Engineer: Our target is bL21, a protein of the bacterial large ribosomal subunit. The site lies mostly on its strands, with some loop residues, and the binder is an antibody Fv.

Target sequence: MYAIIEVGGKQLLVKEQEVIFTEKIEGNAGEKVEFDKVLLFGDKVGRPYLEKVKVIGEIQKQSKHKKIIVYRHNAKSTHKRKLGHRQPYTRVKILEIKG

Starting Fv: VH: QVQLVESGGGLIQPGGSLRLSCAASGFTISKSFMSWVRQAPGKGLEWVSVILSEDLIYYADSVKGRFTISRDNSKNTLYLQMNSLRAEDTAVYYCARLRFSYLPFDYWGQGTLVTVSS VL: QSALTQPPSASGSPGQSVTISCTGTSSDVELGYGVSWYQQHPGKAPKLMIYEVSERASGVPDRFSGSKSGNTASLTVSGLQAEDEADYYCSSVPQEPITWVFGGGTKLTVL

Modelled complex:
């Protein structure tokens, strides 16, 4: 049974026991998180949210995305320069979708 | 018996607009997930858009801002409004229903041909 | 520019088995959720054969089977019959962004 949730302005398709990667959520590894912005669960569709459906996750890790490579081109040189921009994210395991 | 019948295809010049219709029978469109999928002549299938609810609609990047999926529940009909048409939009357009479980396209119409040419 | 890679063609003789693969095209494009397979005869609409990797759609004979290993899903057609000659497409739904993606299609020829 799939659900669609809204986290950090993005919509994610989720299923119990699967891992998702969200924009940073406050908390330590092992702490539970509740996603209350549930747009869809099975055949139930929110207007815009399903208030009686809860998605429970467990924070597994706080991390950063790998470095973003930004190309800079010089007219006399065609070398590429790496710029280190790392966006924080949270790895979450979906424990339960209560509907 | 589930049936989906597309109509509204035809020849249009680039930059033009066209509205496709898909009449559904054997089920209620307002209680279903509906989609448009297209196939350019001699090419593969390409997903265009899906409507899961009036507040939950997704588009392929190639059509965002130009195409609008909608439905008229009183007529049990799905629509695709296509604006700013381009040559690469030339395709057979299929109306399809999604199953709630796992979201496959379980029923398809016969398709309607849209040709965008000068 | 399909997000999923299929071989462009496959062939087998009547009674044999043929397997068609469907693979995510790069490390940034993985085989998503709910792998499904569609059969399309010339001039006809696609028909759902397999969904959720291995589940047969209603009315689909059991000689059609699906499986998945890693980033590759497979459709196997055993006991090949002349009417199995068609184009076959895989499809999946990535977790994010939520889109429906198709493979490029495989033309199955029965020799």
């Amino acid at each position: 049974m799939y659900a669609i949730i809204e986290v950090g302005g993005k919509q994610l398709l989720v299923k119990e026991q699967e891992v998702i990667f969200t924009e940073k959520i406050e908390g330590n590894a092992g702490e539970k998180v509740e996603f209350d912005k549930v747009l869809l669960f099975g055949d139930k569709v929110g207007r815009p949210y399903l208030e009686k459906v809860k998605v429970i996750g467990e924070i597994q890790k706080q991390s950063k995305h790998k470095k973003i490579i930004v190309y800079r081109h010089n007219a006399k040189s065609t070398h590429k320069r790496k710029l280190g921009h790392r966006q924080p994210y949270t790895r979450v395991k979906i424990l339960e979708i209560k509907g | 018996q589930v049936q989906l019948v597309e109509s509204g295809g035809g020849l249009i010049q680039p930059g033009g607009s066209l509205r496709l219709s898909c009449a559904a029978s054997g089920f209620t469109i307002s209680k279903s997930f509906m989609s448009w999928v297209r196939q350019a002549p001699g090419k593969g299938l390409e997903w265009v858009s899906v409507i899961l609810s009036e507040d939950l609609i997704y588009y392929a990047d190639s059509v965002k801002g130009r195409f609008t999926i909608s439905r008229d529940n009183s007529k049990n009909t799905l629509y695709l409004q296509m604006n700013s048409l381009r040559a690469e939009d030339t395709a057979v357009y299929y109306c399809a229903r999604l199953r709630f479980s796992y979201l496959p396209f379980d029923y398809w119409g016969q398709g309607t041909l849209v040709t965008v040419s000068s | 520019q399909s997000a999923l890679t299929q071989p462009p063609s496959a062939s087998g003789s009547p009674g044999q088995s043929v397997t068609i693969s469907c693979t995510g095209t790069s490390s940034d494009v993985e085989l998503g959720y709910g792998v499904s397979w569609y059969q399309q005869h010339p001039g006809k609409a696609p028909k759902l054969m397999i969904y959720e990797v291995s589940e047969r759609a209603s009315g689909v004979p059991d000689r059609f089977s699906g499986s998945k290993s890693g980033n590759t899903a497979s459709l196997t057609v055993s006991g090949l019959q002349a009417e199995d000659e068609a184009d076959y497409y895989c499809s999946s739904v990535p977790q994010e962004p939520i889109t429906w993606v198709f493979g490029g299609g495989t033309k199955l020829t029965v020799l």

How do they meet?

Analyst: All structures and binding effects here are computed, not measured. Numbering runs sequentially along each chain, with HC and LC marking the binder's heavy and light chains. The HC loops cover target Leu39, Leu40 and Val45 and reach Gln11, while the LC loops gather around target Tyr2, Leu13 and Lys15. Each mutant is compared with the parent, the best design so far.

Engineer: What does HC Glu54→Trp do in CDR-H2?

Analyst: It is predicted to impair binding, so the parent stays. The glutamate has no steady contact with the target, and the tryptophan mutant cannot be placed reliably, which leaves the cause unclear.

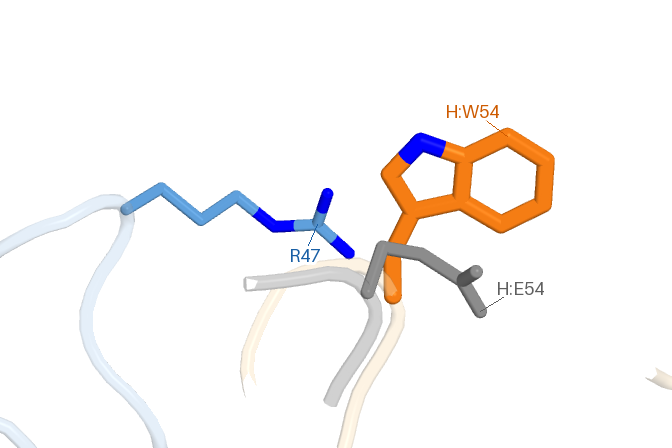
HC Glu54→Trp near target Arg47, with the old side chain gray, the new one orange and the target blue. In every panel, a dashed line is a polar contact in that particular model; the description keeps to bonds found in a majority of the models.

Engineer: And its neighbor, HC Asp55→Val?

Analyst: Predicted affinity increases, and this mutant becomes the parent. A negative charge gives way to a small hydrophobic group, but neither residue touches the target consistently, so contacts don't explain the gain.

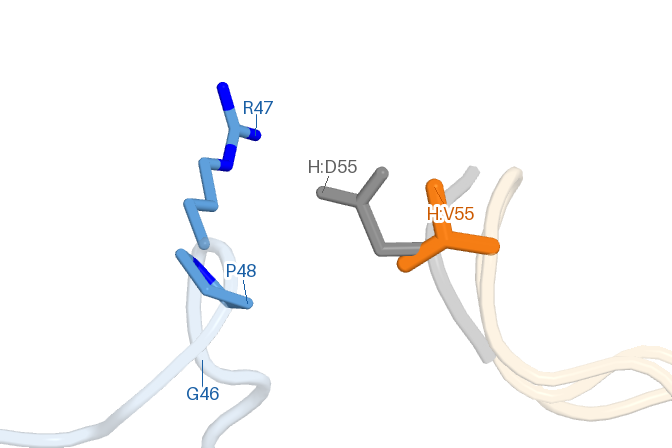
HC Asp55→Val with target Gly46, Arg47 and Pro48.

Engineer: What about LC Glu52→Trp in CDR-L2?

Analyst: The calculation strongly disfavors it, and it is dropped. The glutamate hydrogen-bonds to target Tyr2, rests against it and forms a salt bridge with target Lys15. No dependable structure emerges for the mutant, but a bulky, neutral indole cannot supply that charge pairing and may not fit.

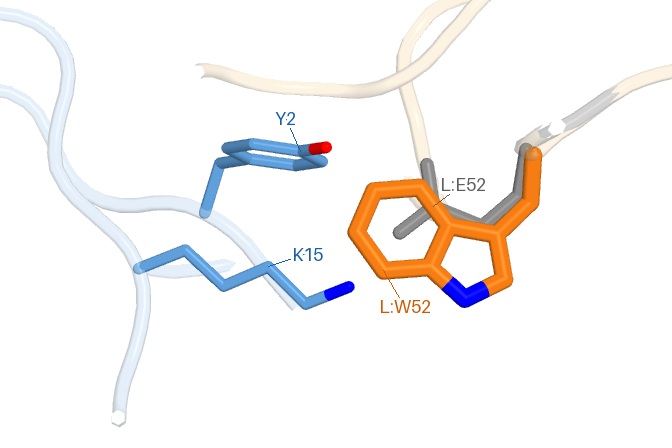
LC Glu52→Trp overlaid on the parent's pose, with target Tyr2 and Lys15.

Engineer: How does HC Phe33→Leu fare in CDR-H1?

Analyst: The modelled interaction gets much weaker, so phenylalanine stays. Its ring lies against target Leu40, Asp43 and Val45, whereas leucine only grazes Leu40. The binder shifts: HC Leu52 leaves target Leu40, and HC Tyr58 loses target Gln11. New contacts, from HC Leu56 to target Ile4 and from the HC Phe100 backbone to target Tyr2, apparently don't compensate. The broad ring probably helps seat the neighboring loops.

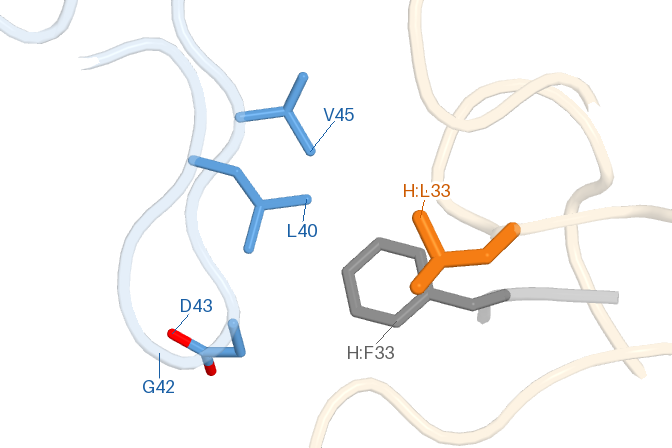
HC Phe33→Leu with target Leu40, Gly42, Asp43 and Val45.

Engineer: What happens with HC Glu54→Trp on the current parent, which carries HC Val55?

Analyst: Here it is predicted to be advantageous, and it is carried forward. Neither side chain holds a steady target contact, so the mechanism is unclear. The same edit is disfavored beside HC Asp55, which suggests that its effect depends on its neighbor.

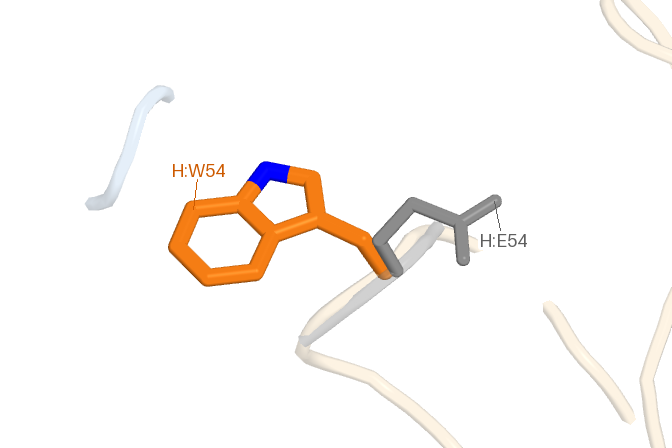
HC Glu54→Trp, with no target residue close enough to draw.

Engineer: And LC Tyr33→Arg in CDR-L1?

Analyst: Predicted affinity decreases sharply, and the parent stands. Tyrosine sits against target Tyr2, Leu13 and Glu18 and hydrogen-bonds to the target Val19 backbone. Arginine forms a salt bridge with Glu18 and bonds to the Leu13 backbone, but gives up the packing on Tyr2 and Leu13. Other contacts rearrange too, with HC Phe100 trading target Tyr2 for Asp43. That wider disturbance may outweigh the new charge pair.

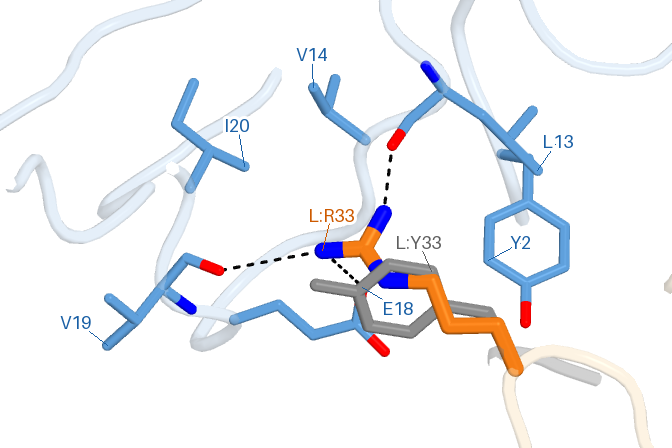
LC Tyr33→Arg with target Tyr2, Leu13, Glu18 and Val19.

Engineer: What does LC Glu52→Asp do?

Analyst: It is predicted to be very damaging and is not kept. The mutant's placement is uncertain, but aspartate retains the charge while being one methylene shorter. Taken with the tryptophan result, this suggests that engaging target Tyr2 and Lys15 takes a carboxylate with glutamate's reach.

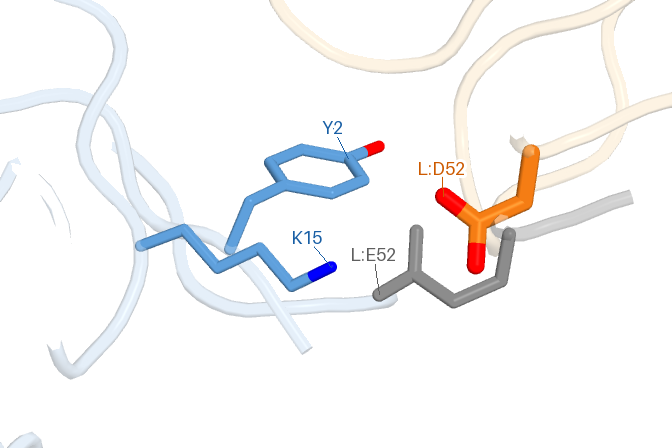
LC Glu52→Asp with target Tyr2 and Lys15.

Engineer: And LC Glu55→Lys, in the same loop?

Analyst: Predicted affinity is essentially unchanged, so the parent remains. Neither residue engages the target steadily, which is probably why reversing the charge matters so little.

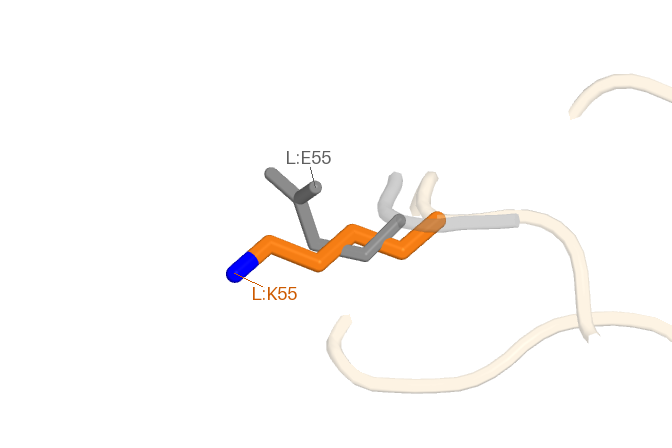
LC Glu55→Lys, with no target residue close enough to draw.

Engineer: What about HC Pro104→Ala + LC Glu30→Arg?

Analyst: The pair is favored by the calculation and gives the new parent. These positions, in CDR-H3 and CDR-L1 respectively, have no lasting target contact before or after. Elsewhere, HC Phe100 gains target Gly42, while HC Phe33 loses target Asp43, HC Tyr58 loses target Ile4, and LC Tyr33 loses its bond to the target Val19 backbone. Altered loop flexibility or charge could contribute, but the contacts offer no clear explanation, and neither edit can be credited alone.

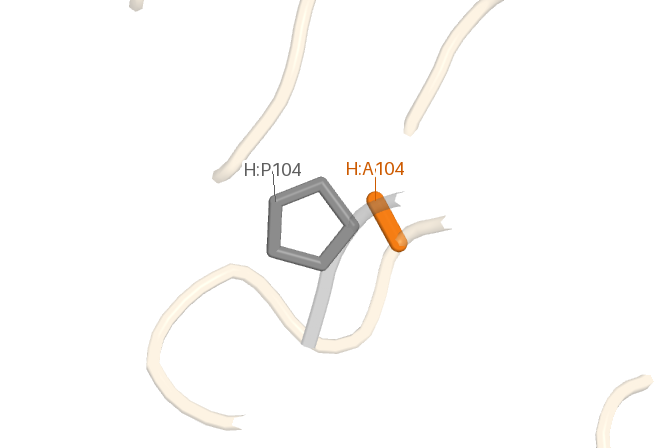
HC Pro104→Ala, with no target residue close enough to draw.

Engineer: How does LC Gly34→Ala fare in CDR-L1?

Analyst: It is predicted to be tolerated, with no real gain, so glycine stays. The glycine backbone hydrogen-bonds to target Tyr2, which alanine merely brushes. Meanwhile LC Tyr33 picks up a hydrogen bond to the target Leu13 backbone, possibly offsetting the loss.

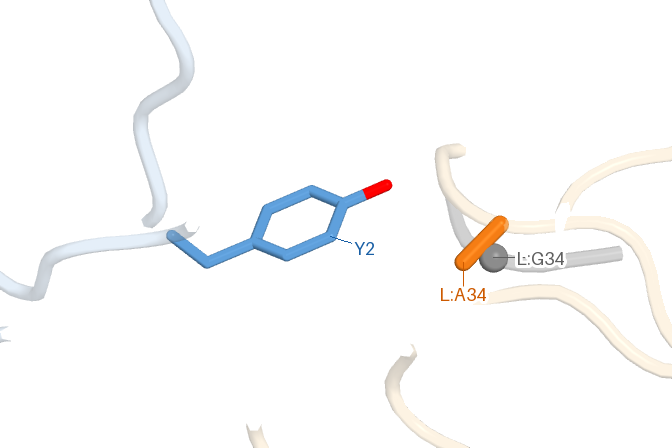
LC Gly34→Ala with target Tyr2.

Engineer: And LC Val93→Trp in CDR-L3?

Analyst: The modelled interaction gets weaker, and valine is retained. Both side chains lean on target Leu13, so the larger one finds no new partner, and LC Glu96 loses its contact with target Leu12. The extra bulk may nudge the loop out of position.

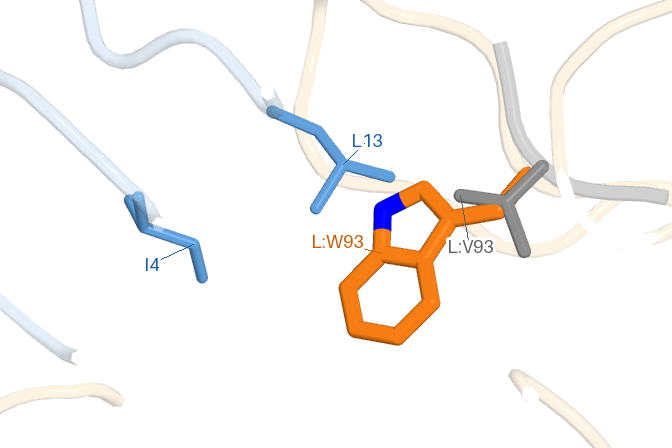
LC Val93→Trp with target Ile4 and Leu13.

Engineer: What comes of HC Ile29→Leu + HC Tyr58→Arg?

Analyst: Together they are predicted to impair binding, and neither is kept. HC position 29, in CDR-H1, has no steady target contact either way. In CDR-H2, HC Tyr58 lies against target Gln11 and hydrogen-bonds to it, while arginine does neither, although HC Leu56 gains target Ile4. Losing Gln11 is a plausible cause, but the two edits' effects cannot be separated.

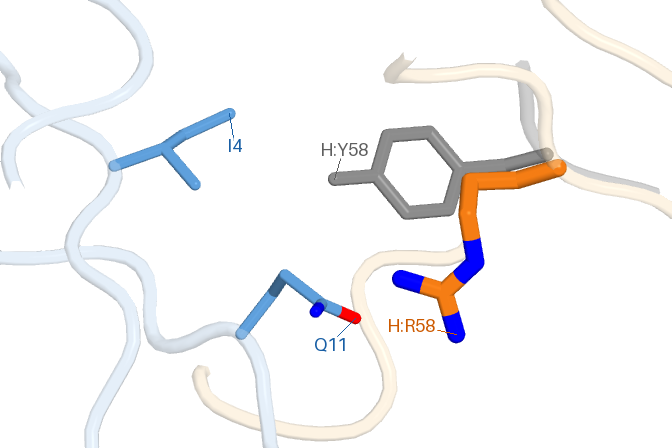
HC Tyr58→Arg with target Ile4 and Gln11.

Engineer: And HC Ser101→Trp + HC Leu103→Gln in CDR-H3?

Analyst: Predicted affinity decreases steeply, so the parent is unchanged. The serine only skims target Tyr2, while the leucine nestles against target Tyr2 and Leu13. The mutant has no trustworthy bound structure. Tryptophan might crowd the site, polar glutamine might suit that hydrophobic patch poorly, or both.

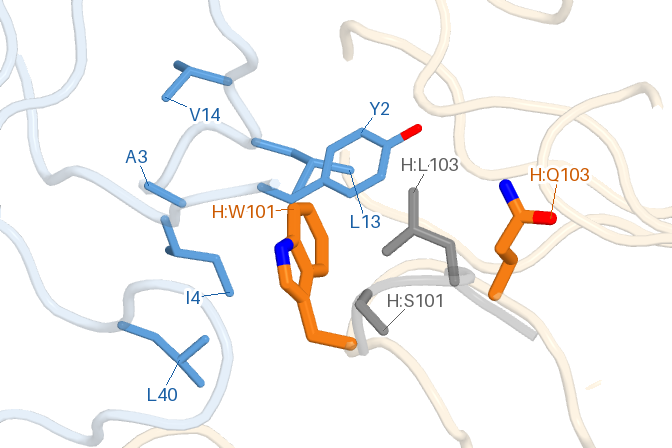
HC Ser101→Trp + HC Leu103→Gln overlaid on the parent's pose, with target Tyr2, Ile4, Leu13 and Leu40.

Engineer: What does LC Tyr33→Ser do?

Analyst: The modelled interaction holds about level, and tyrosine stays. Serine still touches target Tyr2 and replaces the packing against target Leu13 and Glu18 with a hydrogen bond to Glu18. HC Phe33 also regains target Asp43. The ring thus seems dispensable, and arginine's penalty on an earlier parent more likely reflects its length or charge.

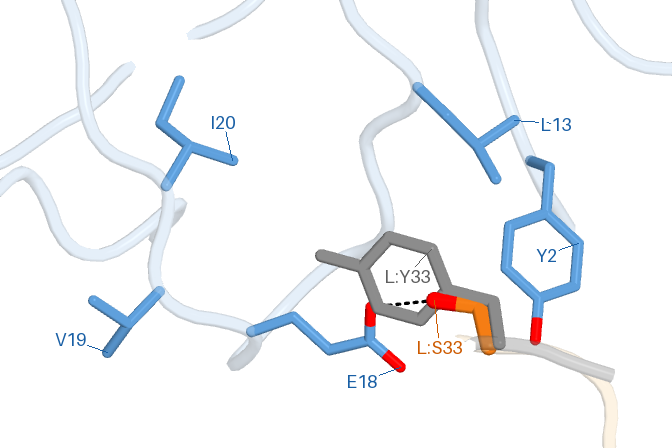
LC Tyr33→Ser with target Tyr2, Leu13 and Glu18.

Engineer: How about LC Gln95→Glu in CDR-L3?

Analyst: It is heavily disfavored by the calculation and is discarded. Both residues contact target Ile20 and hydrogen-bond to the target Phe21 backbone, but the mutant loses the backbone-to-backbone bond with target Leu13. LC Tyr33 gains contacts with the Leu13 backbone and target Lys15, apparently too little to compensate. Since the side chains are similar in shape, the new charge may be costly to bury and may pull the loop off the strand.

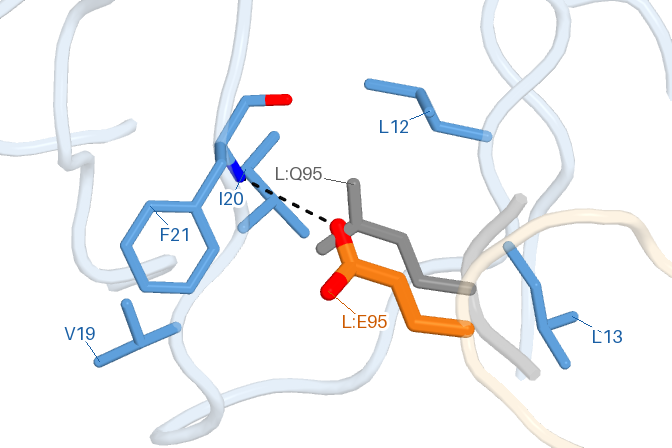
LC Gln95→Glu with target Leu13, Ile20 and Phe21.

Engineer: Which design comes out best overall?

Analyst: The one carrying HC Glu54→Trp + HC Asp55→Val + HC Pro104→Ala + LC Glu30→Arg. Its predicted binding is far better than the starting design's, and its interface is modelled with confidence.

Final Fv: VH: QVQLVESGGGLIQPGGSLRLSCAASGFTISKSFMSWVRQAPGKGLEWVSVILSWVLIYYADSVKGRFTISRDNSKNTLYLQMNSLRAEDTAVYYCARLRFSYLAFDYWGQGTLVTVSS VL: QSALTQPPSASGSPGQSVTISCTGTSSDVRLGYGVSWYQQHPGKAPKLMIYEVSERASGVPDRFSGSKSGNTASLTVSGLQAEDEADYYCSSVPQEPITWVFGGGTKLTVL

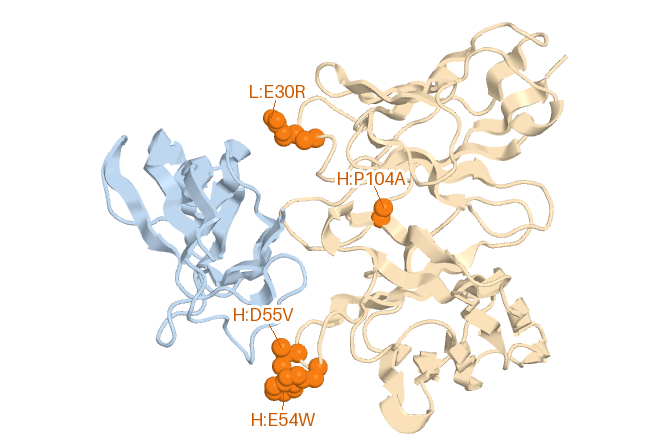
The whole final complex, with the target pale blue, the binder pale orange and the side chains that differ from the start as orange spheres.

Engineer: So what does this target want from a binder?

Analyst: The predictions favor hydrophobic cover over target Tyr2, Ile4, Leu13 and Leu40, shared among HC Phe100, HC Leu103, LC Val93 and LC Ile98. HC Phe33, HC Leu52 and HC Leu56 also surround Leu40, and an aromatic ring is much preferred to leucine at HC 33.

They also favor precisely placed polar groups: glutamate at LC 52 for target Tyr2 and Lys15, neutral glutamine at LC 95 along target Leu13, Ile20 and Phe21, and probably tyrosine at HC 58 for target Gln11. LC Asp28 pairs with target Lys66, though no edit tests its value. There is some latitude for serine at LC 33, alanine at LC 34 and lysine at LC 55.

The calculations argue against shortening or bulking up LC Glu52, and against arginine at LC 33, tryptophan at LC 93 or glutamate at LC 95. Every predicted gain comes from loop positions without steady target contact, so the favored approach is to preserve the contacting core and vary the residues around it.